The target was a DUF2190 family protein: MAKAEYIQRGDNFDYTATANVAYMEIVPLASRIGVALAEIPKGETGTLTIVGAFRLPALTEKLDVGQAVYWDKTQNAVTGTSGANTVPAGTVIAAKEQAGTLALVRIG

The starting antibody Fv, with heavy (H:) and light (L:) chains each numbered sequentially: VH: QVQLVQSGAEVKKPGASVKVSCKAFGYTSTNYGIHWVRQAPGQGLEWVGWIYIDDGTIKYAQKFQGRVTMTRDTSISTAYMELSRLRSDDTAVYYCARSDKDRPGYILDVWGQGTMVTVSS VL: DIQMTQSPSSVSASVGDRVTIACRASQDILNYFNWYQQRPGKAPQLLIYAASSLQSGVPSRFSGSGSGTDFTLTINSLQPEDFATYYCQQALELPVTFGGGTKLEIK

Here is the predicted structure of the unmutated complex.
Amino acid sequence: MAKAEYIQRGDNFDYTATANVAYMEIVPLASRIGVALAEIPKGETGTLTIVGAFRLPALTEKLDVGQAVYWDKTQNAVTGTSGANTVPAGTVIAAKEQAGTLALVRIG
Amino acid sequence: QVQLVQSGAEVKKPGASVKVSCKAFGYTSTNYGIHWVRQAPGQGLEWVGWIYIDDGTIKYAQKFQGRVTMTRDTSISTAYMELSRLRSDDTAVYYCARSDKDRPGYILDVWGQGTMVTVSS
Amino acid sequence: DIQMTQSPSSVSASVGDRVTIACRASQDILNYFNWYQQRPGKAPQLLIYAASSLQSGVPSRFSGSGSGTDFTLTINSLQPEDFATYYCQQALELPVTFGGGTKLEIK
Repeated sequence: MAKAEYIQRGDNFDYTATANVAYMEIVPLASRIGVALAEIPKGETGTLTIVGAFRLPALTEKLDVGQAVYWDKTQNAVTGTSGANTVPAGTVIAAKEQAGTLALVRIG
Repeated sequence: QVQLVQSGAEVKKPGASVKVSCKAFGYTSTNYGIHWVRQAPGQGLEWVGWIYIDDGTIKYAQKFQGRVTMTRDTSISTAYMELSRLRSDDTAVYYCARSDKDRPGYILDVWGQGTMVTVSS
Repeated sequence: DIQMTQSPSSVSASVGDRVTIACRASQDILNYFNWYQQRPGKAPQLLIYAASSLQSGVPSRFSGSGSGTDFTLTINSLQPEDFATYYCQQALELPVTFGGGTKLEIK
């Protein structure tokens, strides 16, 4: 019988930075994004959140409520199109007009 | 190389209209916006409006609402700005400038050479 | 609309000097902020986008910093070609708005 051990709620986790990470910076992970809740100097360990709703940089494209979106690591922006340089970013929770530059995204 | 080329200088009387063209070279898609920005002699930069080339979506500065019309013809890669009921304080250099969708925000990375519009009474 | 307040309106400096130009936004614009250079009789040219990223072809003596409401352009070791007018611009929303400009003059 396989068993699990409860450790924590799992909203946040420890992240060791390979370069300076600013407060509220988006950090791409293997299959999602995290947001830094405090500055993390290079080589130090700090906290990323992987849950919550955030206003994120976005390309000039229309996005619908409930749409799955991706973080493009090259453009440093949210997009509705997945590709080689993207990781899943979450779900849009407010409609974004094409002219907008920010998307409201639930990241987890 | 991406380039914007504008139509030549215009001299107009008060009450007339002017239509300035902005032709894009070196583009392979219509996924960009053209901003119109003017600069009166010795003055700073003033945004007039924006048109997204792919679908024709427009936004105008409040100051110009009702006097400006922005259009485009994708078959010849050209954007237009028409300003009506000209006044002497519309005398300025009118620039077109591109913002693309490849970077977030309104980054005006390519500018036309400018078109001088002189309104004299 | 988001107002951009640029200072100083002019500065006199010599070749080799370090110059700093400031710009303040009337509300938080994150890093949606650009710097432009305009030489006399020419169109503006993009120098810095996203507050601190150098546009391709811009010399490394130019640097930008800041986020939120307060931004700075720094030019290290001024060259003769750097004497021009510099404009800041918020890039967050339409209408985009510009600072009033800083004219950099040779001493």

All structures and binding effects described here were predicted by computation, not measured in a laboratory.

## Candidate 1: H:D102T

H:Asp102, in CDR-H3, only grazed target Gln75. With H:D102T, predicted affinity held about steady. Threonine made the same marginal contact, which suggested that the negative charge contributed little here. The starting design remained the running best.

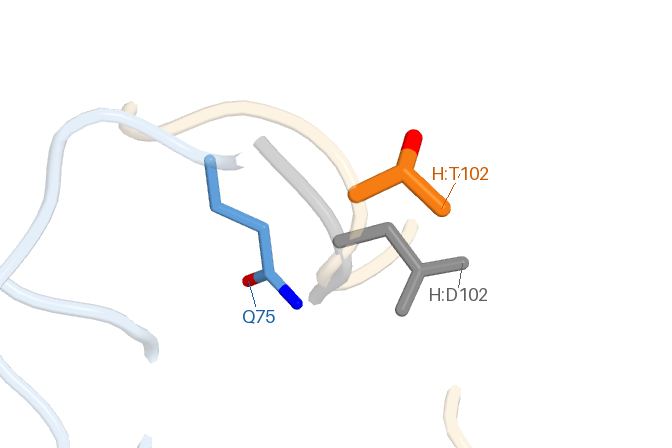
H:D102T beside target Gln75, with the old side chain in gray, the new one in orange and the target in blue. In every panel, a dashed line is a polar contact in that particular model; only those that persist from model to model count as bonds in the text.

## Candidate 2: L:Y32V and L:A91K

L:Tyr32, in CDR-L1, lay against target Pro57, Thr101 and Leu102 and hydrogen-bonded to the Thr101 backbone. L:Ala91, in CDR-L3, just reached Thr101. Given L:Y32V and L:A91K, the model expected diminished binding. It could not place the antibody reliably, so the new contacts were unknown. Either losing the ring or adding a long, charged lysine could have been responsible, and neither substitution was kept.

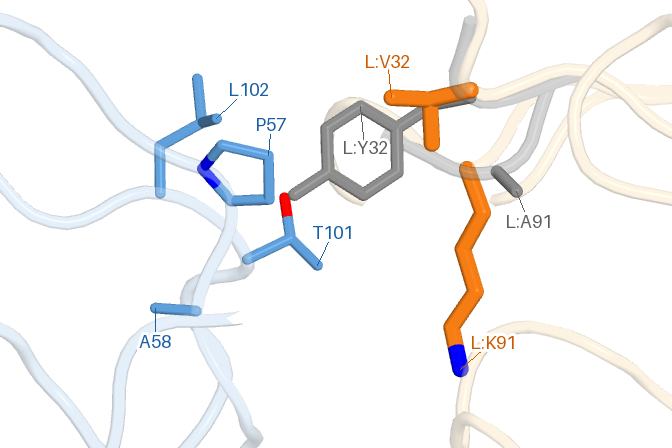
L:Y32V and L:A91K laid onto the earlier design's pose, with target Pro57, Ala58, Thr101 and Leu102.

## Candidate 3: H:P104G and L:Y32F

H:Pro104, in CDR-H3, rested on Ala77 in a target strand, while L:Tyr32 supplied its packing and its hydrogen bond to target Thr101. Computed scoring of H:P104G with L:Y32F placed the pair below the running best, with no dependable binding geometry. Glycine loosens a loop that proline restrains, and phenylalanine lacks tyrosine's hydroxyl, but this candidate could not separate the two effects.

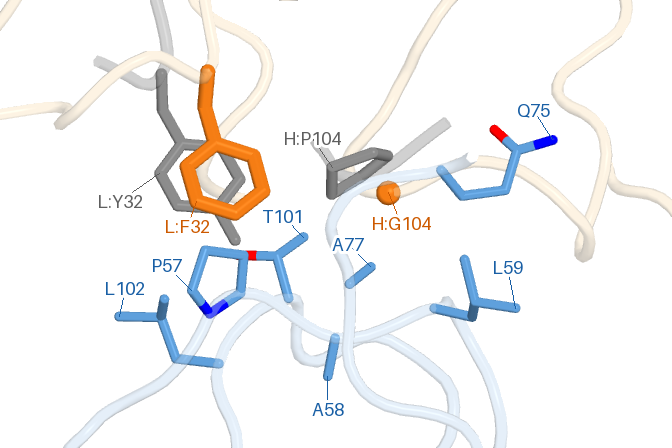
H:P104G and L:Y32F among target residues including Pro57, Ala77, Thr101 and Leu102.

## Candidate 4: L:L92H and L:L94W

In CDR-L3, L:Leu92 touched target Leu102 and hydrogen-bonded through its backbone to Thr101, while L:Leu94 brushed target Ala99. As a result of L:L92H and L:L94W, predicted affinity decreased, and the arrangement of the complex became uncertain. Histidine may have been too polar a partner for Leu102, or tryptophan too bulky beside Ala99. Both leucines stayed.

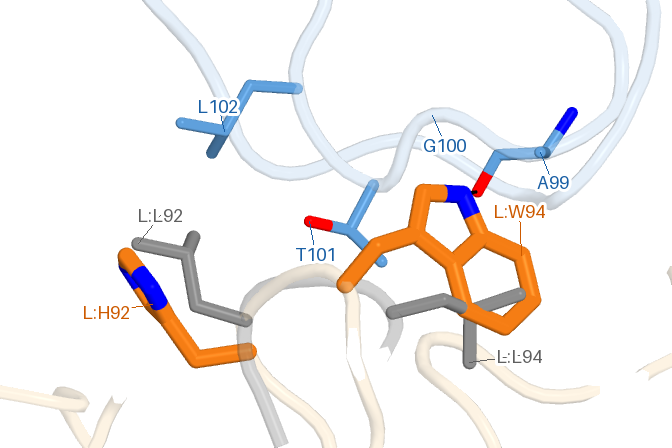
L:L92H and L:L94W alongside the target stretch from Ala99 to Leu102.

## Candidate 5: L:L30I

L:Leu30, in CDR-L1, made only glancing contact with target Leu102. Given L:L30I, the model expected essentially unaltered binding. Isoleucine did settle against Leu102, but a closer fit at this peripheral spot apparently added little. The substitution was not carried forward.

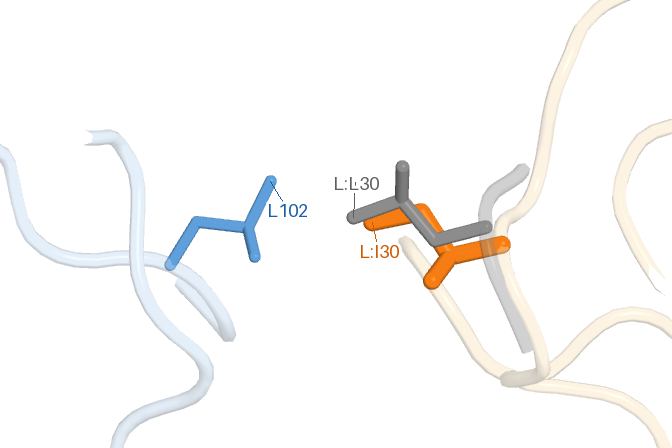
L:L30I next to target Leu102.

## Candidate 6: L:Y32I

This substitution changed only L:Tyr32, whose ring met target Pro57, Thr101 and Leu102. Scoring of L:Y32I put its predicted binding below that of the running best, and no trustworthy pose emerged. Hydrophobicity alone therefore seemed insufficient: a short, branched isoleucine offers neither the flat face nor the hydroxyl of tyrosine.

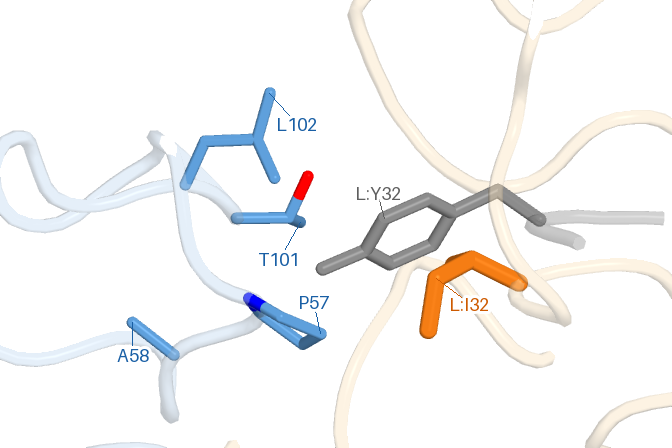
L:Y32I with target Pro57, Ala58, Thr101 and Leu102.

## Candidate 7: H:W50V

H:Trp50, in CDR-H2, leaned on Ala99 in a target loop. As a result of H:W50V, computed affinity fell, and the model could not settle on a bound arrangement. Alanine projects very little, so its partner must supply the reach, and valine was probably too small to do so. Tryptophan was retained.

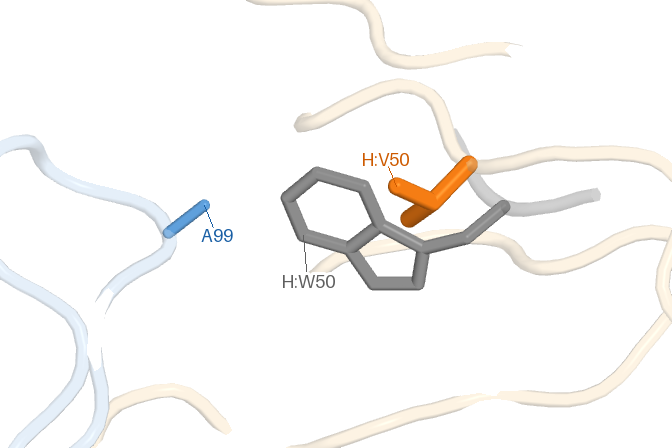
H:W50V opposite target Ala99.

## Candidate 8: H:Y52R and H:D55P

Two CDR-H2 residues faced target Gln98, with H:Tyr52 packed against it and H:Asp55 at the edge of contact. Given H:Y52R and H:D55P, the model expected weaker binding. The new contacts could not be read with confidence. Trading a ring for a flexible cation may have cost packing, or proline may have distorted the loop. The starting design was still the running best.

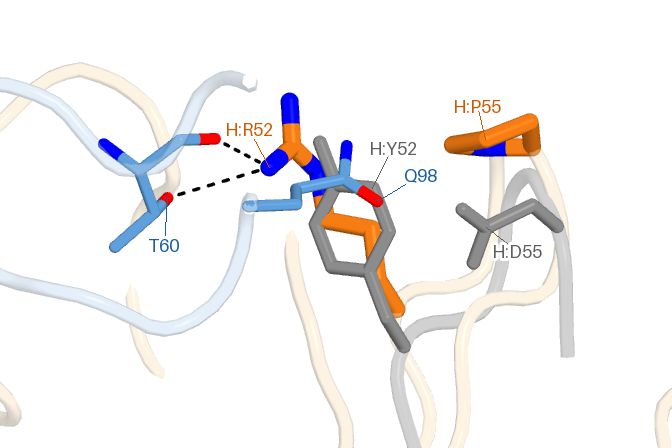
H:Y52R and H:D55P near target Thr60 and Gln98.

## Candidate 9: H:Y106L

H:Tyr106, in CDR-H3, contacted target Thr60 and Thr101 and hydrogen-bonded to the backbone of Ala99. Computed scoring of H:Y106L placed it far above the running best, which it replaced.

Leucine gave up the hydrogen bond and nestled against Ala99 and Thr101. Contacts also appeared in CDR-H2: H:Trp50 hydrogen-bonded to target Gln98, H:Tyr52 met target Lys62, and H:Asp55 formed a salt bridge with that lysine. The smaller side chain plausibly fitted better between the two target loops, letting the heavy chain seat differently.

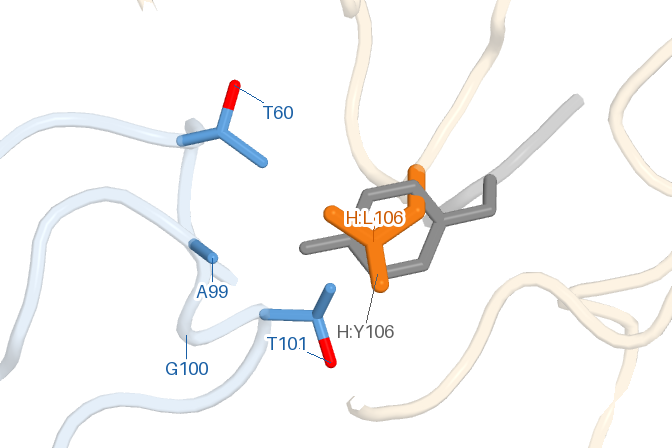
H:Y106L among target Thr60, Ala99, Gly100 and Thr101.

## Candidate 10: H:D54G

H:Asp54, in CDR-H2, had no persistent contact with the target. As a result of H:D54G, predicted affinity increased, and the substitution joined H:Y106L in the running best.

Glycine made no lasting contact either, and the CDR-H2 interactions just gained with target Gln98 and Lys62 disappeared. The contacts thus did not explain the improvement. Greater backbone freedom or removal of a charge might have helped.

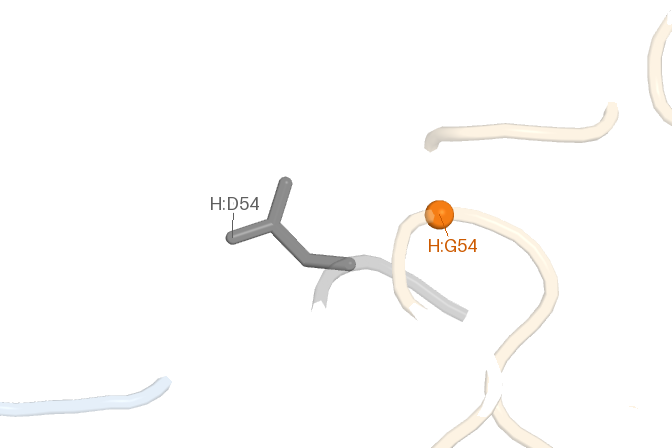
H:D54G, with no target residue close enough to be drawn.

## Candidate 11: H:D102N and L:Y32F

In the running best, the backbone of H:Asp102 hydrogen-bonded to target Gln75. L:Tyr32 touched target Thr101 and Leu102 and still bonded to the Thr101 backbone. Given H:D102N and L:Y32F, the model expected improved binding, and both were carried forward.

Asparagine preserved the bond to Gln75, while phenylalanine covered Pro57, Thr101 and Leu102 without a hydrogen bond. H:Leu106 lost contact with Thr101, but the backbone of H:Lys101 gained hydrogen bonds to target Thr60 and Glu61, including main-chain pairing with both. That pairing may have underlain the gain, although neither substitution could be credited alone. The tyrosine hydroxyl appeared dispensable, casting suspicion on H:P104G in candidate 3.

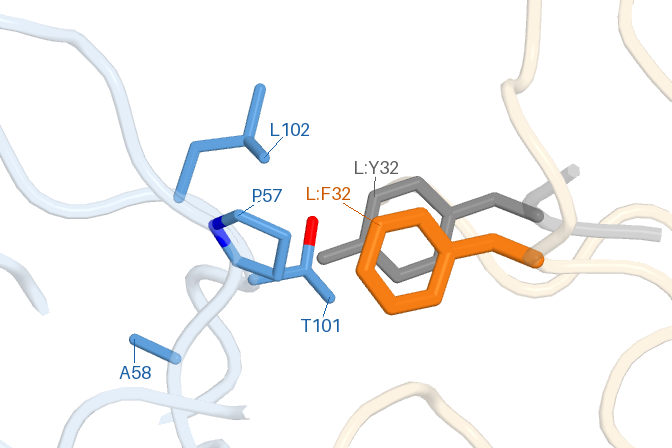
L:Y32F with target Pro57, Ala58, Thr101 and Leu102.

## Candidate 12: H:W50F and H:L106I

H:Trp50 now spanned target Gln98 and Ala99, and H:Leu106 also pressed on Ala99. Scoring of H:W50F with H:L106I put predicted binding far below that of the running best, and left the pose unresolved. Both substitutions look conservative, but phenylalanine shrinks the ring and isoleucine moves the branch toward the backbone. Either could have spoiled a close fit around Ala99.

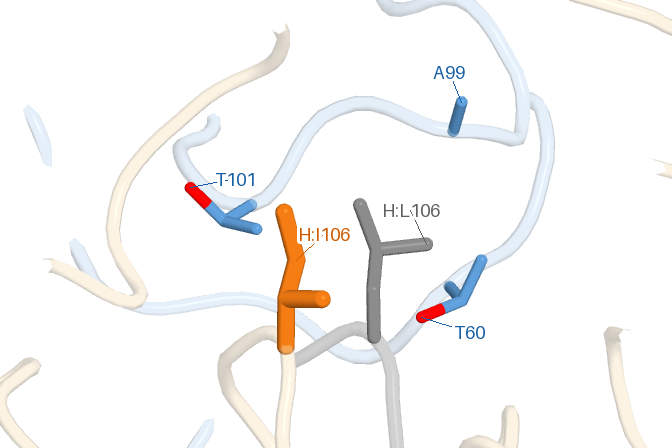
H:L106I with target Thr60, Ala99 and Thr101.

## Candidate 13: H:Y52S

The ring of H:Tyr52 lay against target Gln98. As a result of H:Y52S, modelled affinity dropped sharply, so tyrosine stayed. Serine formed a hydrogen bond to Gln98, but H:Trp50 lost its packing there, and H:Lys101 lost its main-chain pairing with target Thr60 and Glu61. The ring probably supported the wider interface in a way that a small polar contact could not replace.

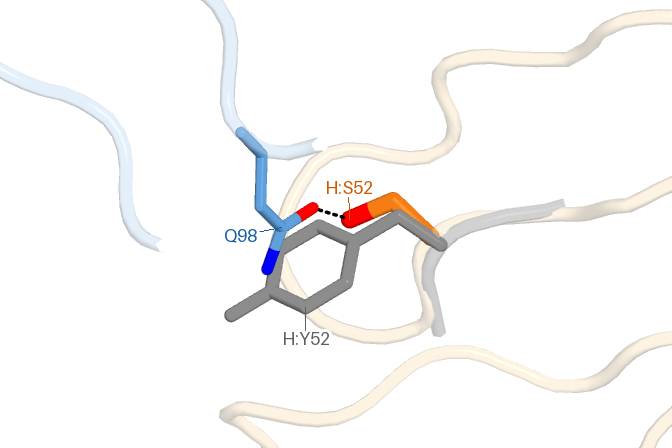
H:Y52S beside target Gln98.

## Candidate 14: H:R103Y

H:Arg103, in CDR-H3, used its backbone to hydrogen-bond with target Thr60. Given H:R103Y, the model expected greatly diminished binding, and the substitution was set aside. Tyrosine kept the same bonds, so the contacts offered no explanation. Arginine's charge or its influence on loop shape may have mattered.

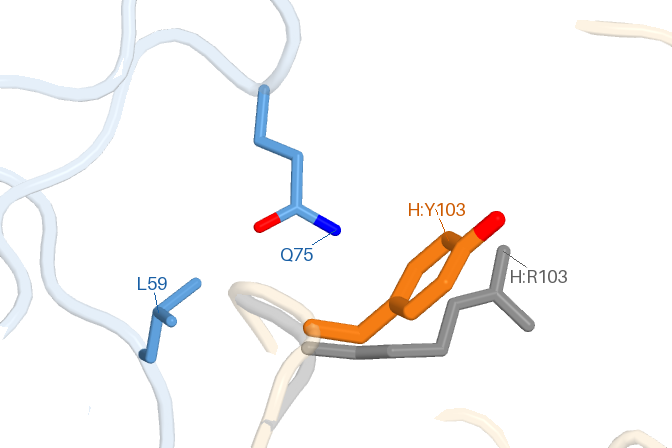
H:R103Y near target Leu59 and Gln75.

## Candidate 15: L:F32A

L:Phe32 covered the patch formed by target Pro57, Thr101 and Leu102. Computed scoring of L:F32A placed it far below the running best. Alanine had no stable contact with the target. Although H:Leu106 regained Thr101, H:Lys101 lost its packing and main-chain bond with target Glu61, and H:Arg103 lost its main-chain pairing with Thr60. Together with the isoleucine result, this suggested that an aromatic ring was needed to fill the patch, and perhaps to keep CDR-H3 aligned.

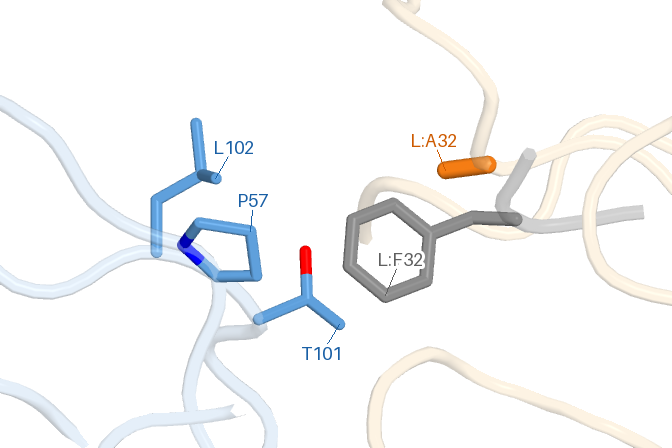
L:F32A opposite target Pro57, Thr101 and Leu102.

## Candidate 16: L:L92D

L:Leu92 still met target Leu102 with its side chain and Thr101 with its backbone. As a result of L:L92D, predicted affinity fell steeply, and no reliable complex was obtained. Aspartate could in principle make the same backbone bond, so the likelier cost was replacing hydrophobic packing with a charge beside Leu102. Leucine was kept.

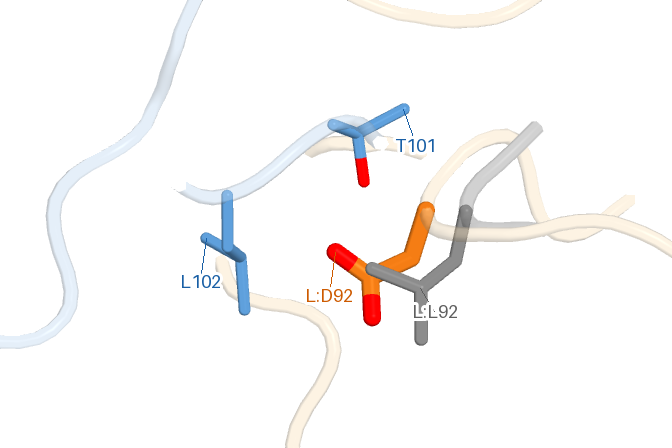
L:L92D with target Thr101 and Leu102.

## Candidate 17: H:P104G

H:Pro104 sat against target Leu59, Gln75 and Ala77 in the running best. Given H:P104G alone, the model expected much weaker binding and could not position the antibody with confidence. Glycine probably removed both a packing surface and the restraint that helped present the neighboring backbone to target Thr60. This agreed with candidate 3, and proline remained.

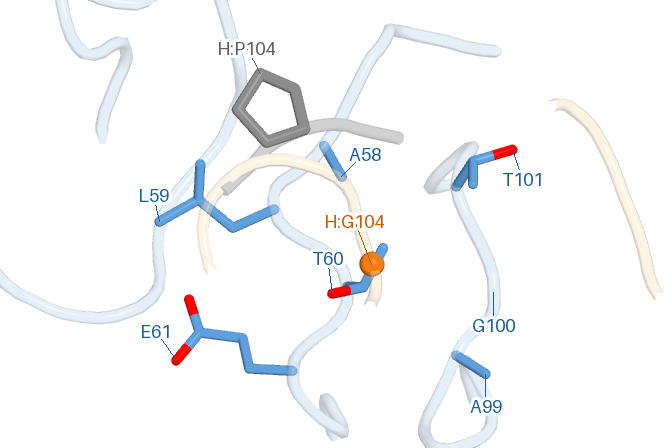
H:P104G laid onto the earlier design's pose, with target Ala58 to Glu61 and Ala99 to Thr101.

## Candidate 18: H:W50V and H:G105A

H:Trp50 rested on target Gln98 and Ala99, while H:Gly105, in CDR-H3, skimmed target Ala58, Thr60 and Thr101. Scoring of H:W50V with H:G105A put predicted binding far below that of the running best.

Valine made no consistent contact. Alanine touched Thr101 and hydrogen-bonded through its backbone to Thr60, while H:Tyr52 reached Ala99 and H:Leu106 reached Thr101. However, H:Lys101 lost its backbone bonds to Thr60 and Glu61. Candidate 7 made the missing tryptophan a likely cause, though the added methyl group might also have shifted CDR-H3.

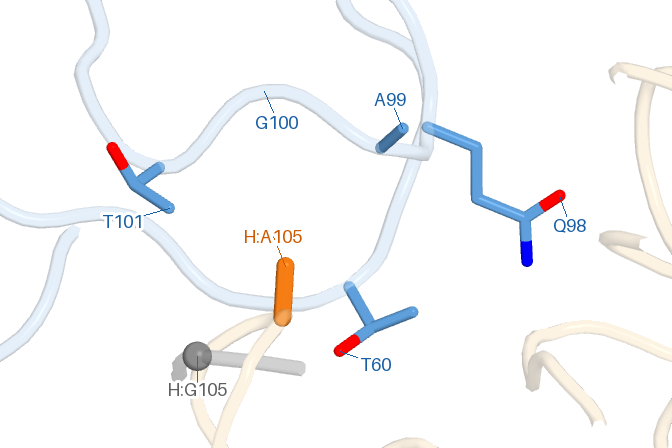
H:G105A with target Thr60 and the stretch from Gln98 to Thr101.

## The overall best and the target's preferences

Candidate 11 was the overall best, combining H:D54G, H:D102N, H:Y106L and L:Y32F. Its predicted binding was far better than that of the starting design.

Its sequence: VH: QVQLVQSGAEVKKPGASVKVSCKAFGYTSTNYGIHWVRQAPGQGLEWVGWIYIGDGTIKYAQKFQGRVTMTRDTSISTAYMELSRLRSDDTAVYYCARSDKNRPGLILDVWGQGTMVTVSS VL: DIQMTQSPSSVSASVGDRVTIACRASQDILNFFNWYQQRPGKAPQLLIYAASSLQSGVPSRFSGSGSGTDFTLTINSLQPEDFATYYCQQALELPVTFGGGTKLEIK

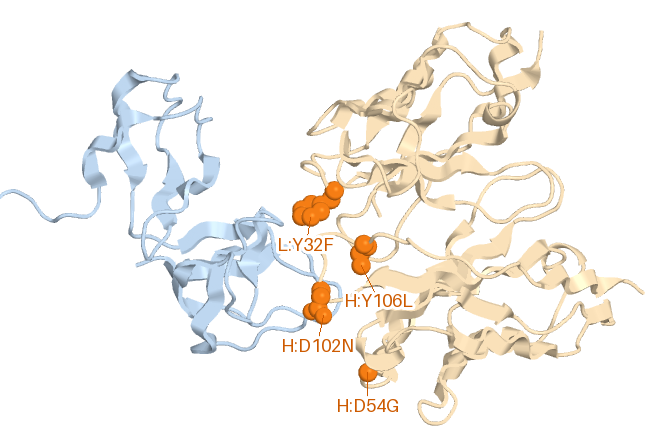
The whole final complex, with the target in pale blue, the binder in pale orange and the side chains that differ from the start as orange spheres.

The predictions favored aromatic and hydrophobic side chains along the target stretch from Gln98 to Leu102. H:Trp50 and H:Tyr52 supplied large rings around Gln98 and Ala99, whereas H:Leu106 suited its site much better than tyrosine. In the light chain, the preference was for an aromatic ring at L:32 over target Pro57, Thr101 and Leu102, with no hydroxyl required, and for a hydrophobic residue at L:92 beside Leu102.

They also favored a CDR-H3 whose backbone paired with target Thr60 and Glu61 through H:Lys101 and H:Arg103, with H:Asn102 bonded to Gln75 and a rigid H:Pro104 against Leu59, Gln75 and Ala77. Arginine was preferred to tyrosine at H:103, and glycine to aspartate at H:54, for reasons the contacts did not reveal.

The substitutions to avoid, by these predictions, were those that replaced the rings at H:50, H:52 or L:32 with small or aliphatic side chains, put a negative charge at L:92, or exchanged H:Pro104 for glycine. An added hydrogen bond did not make up for lost aromatic packing.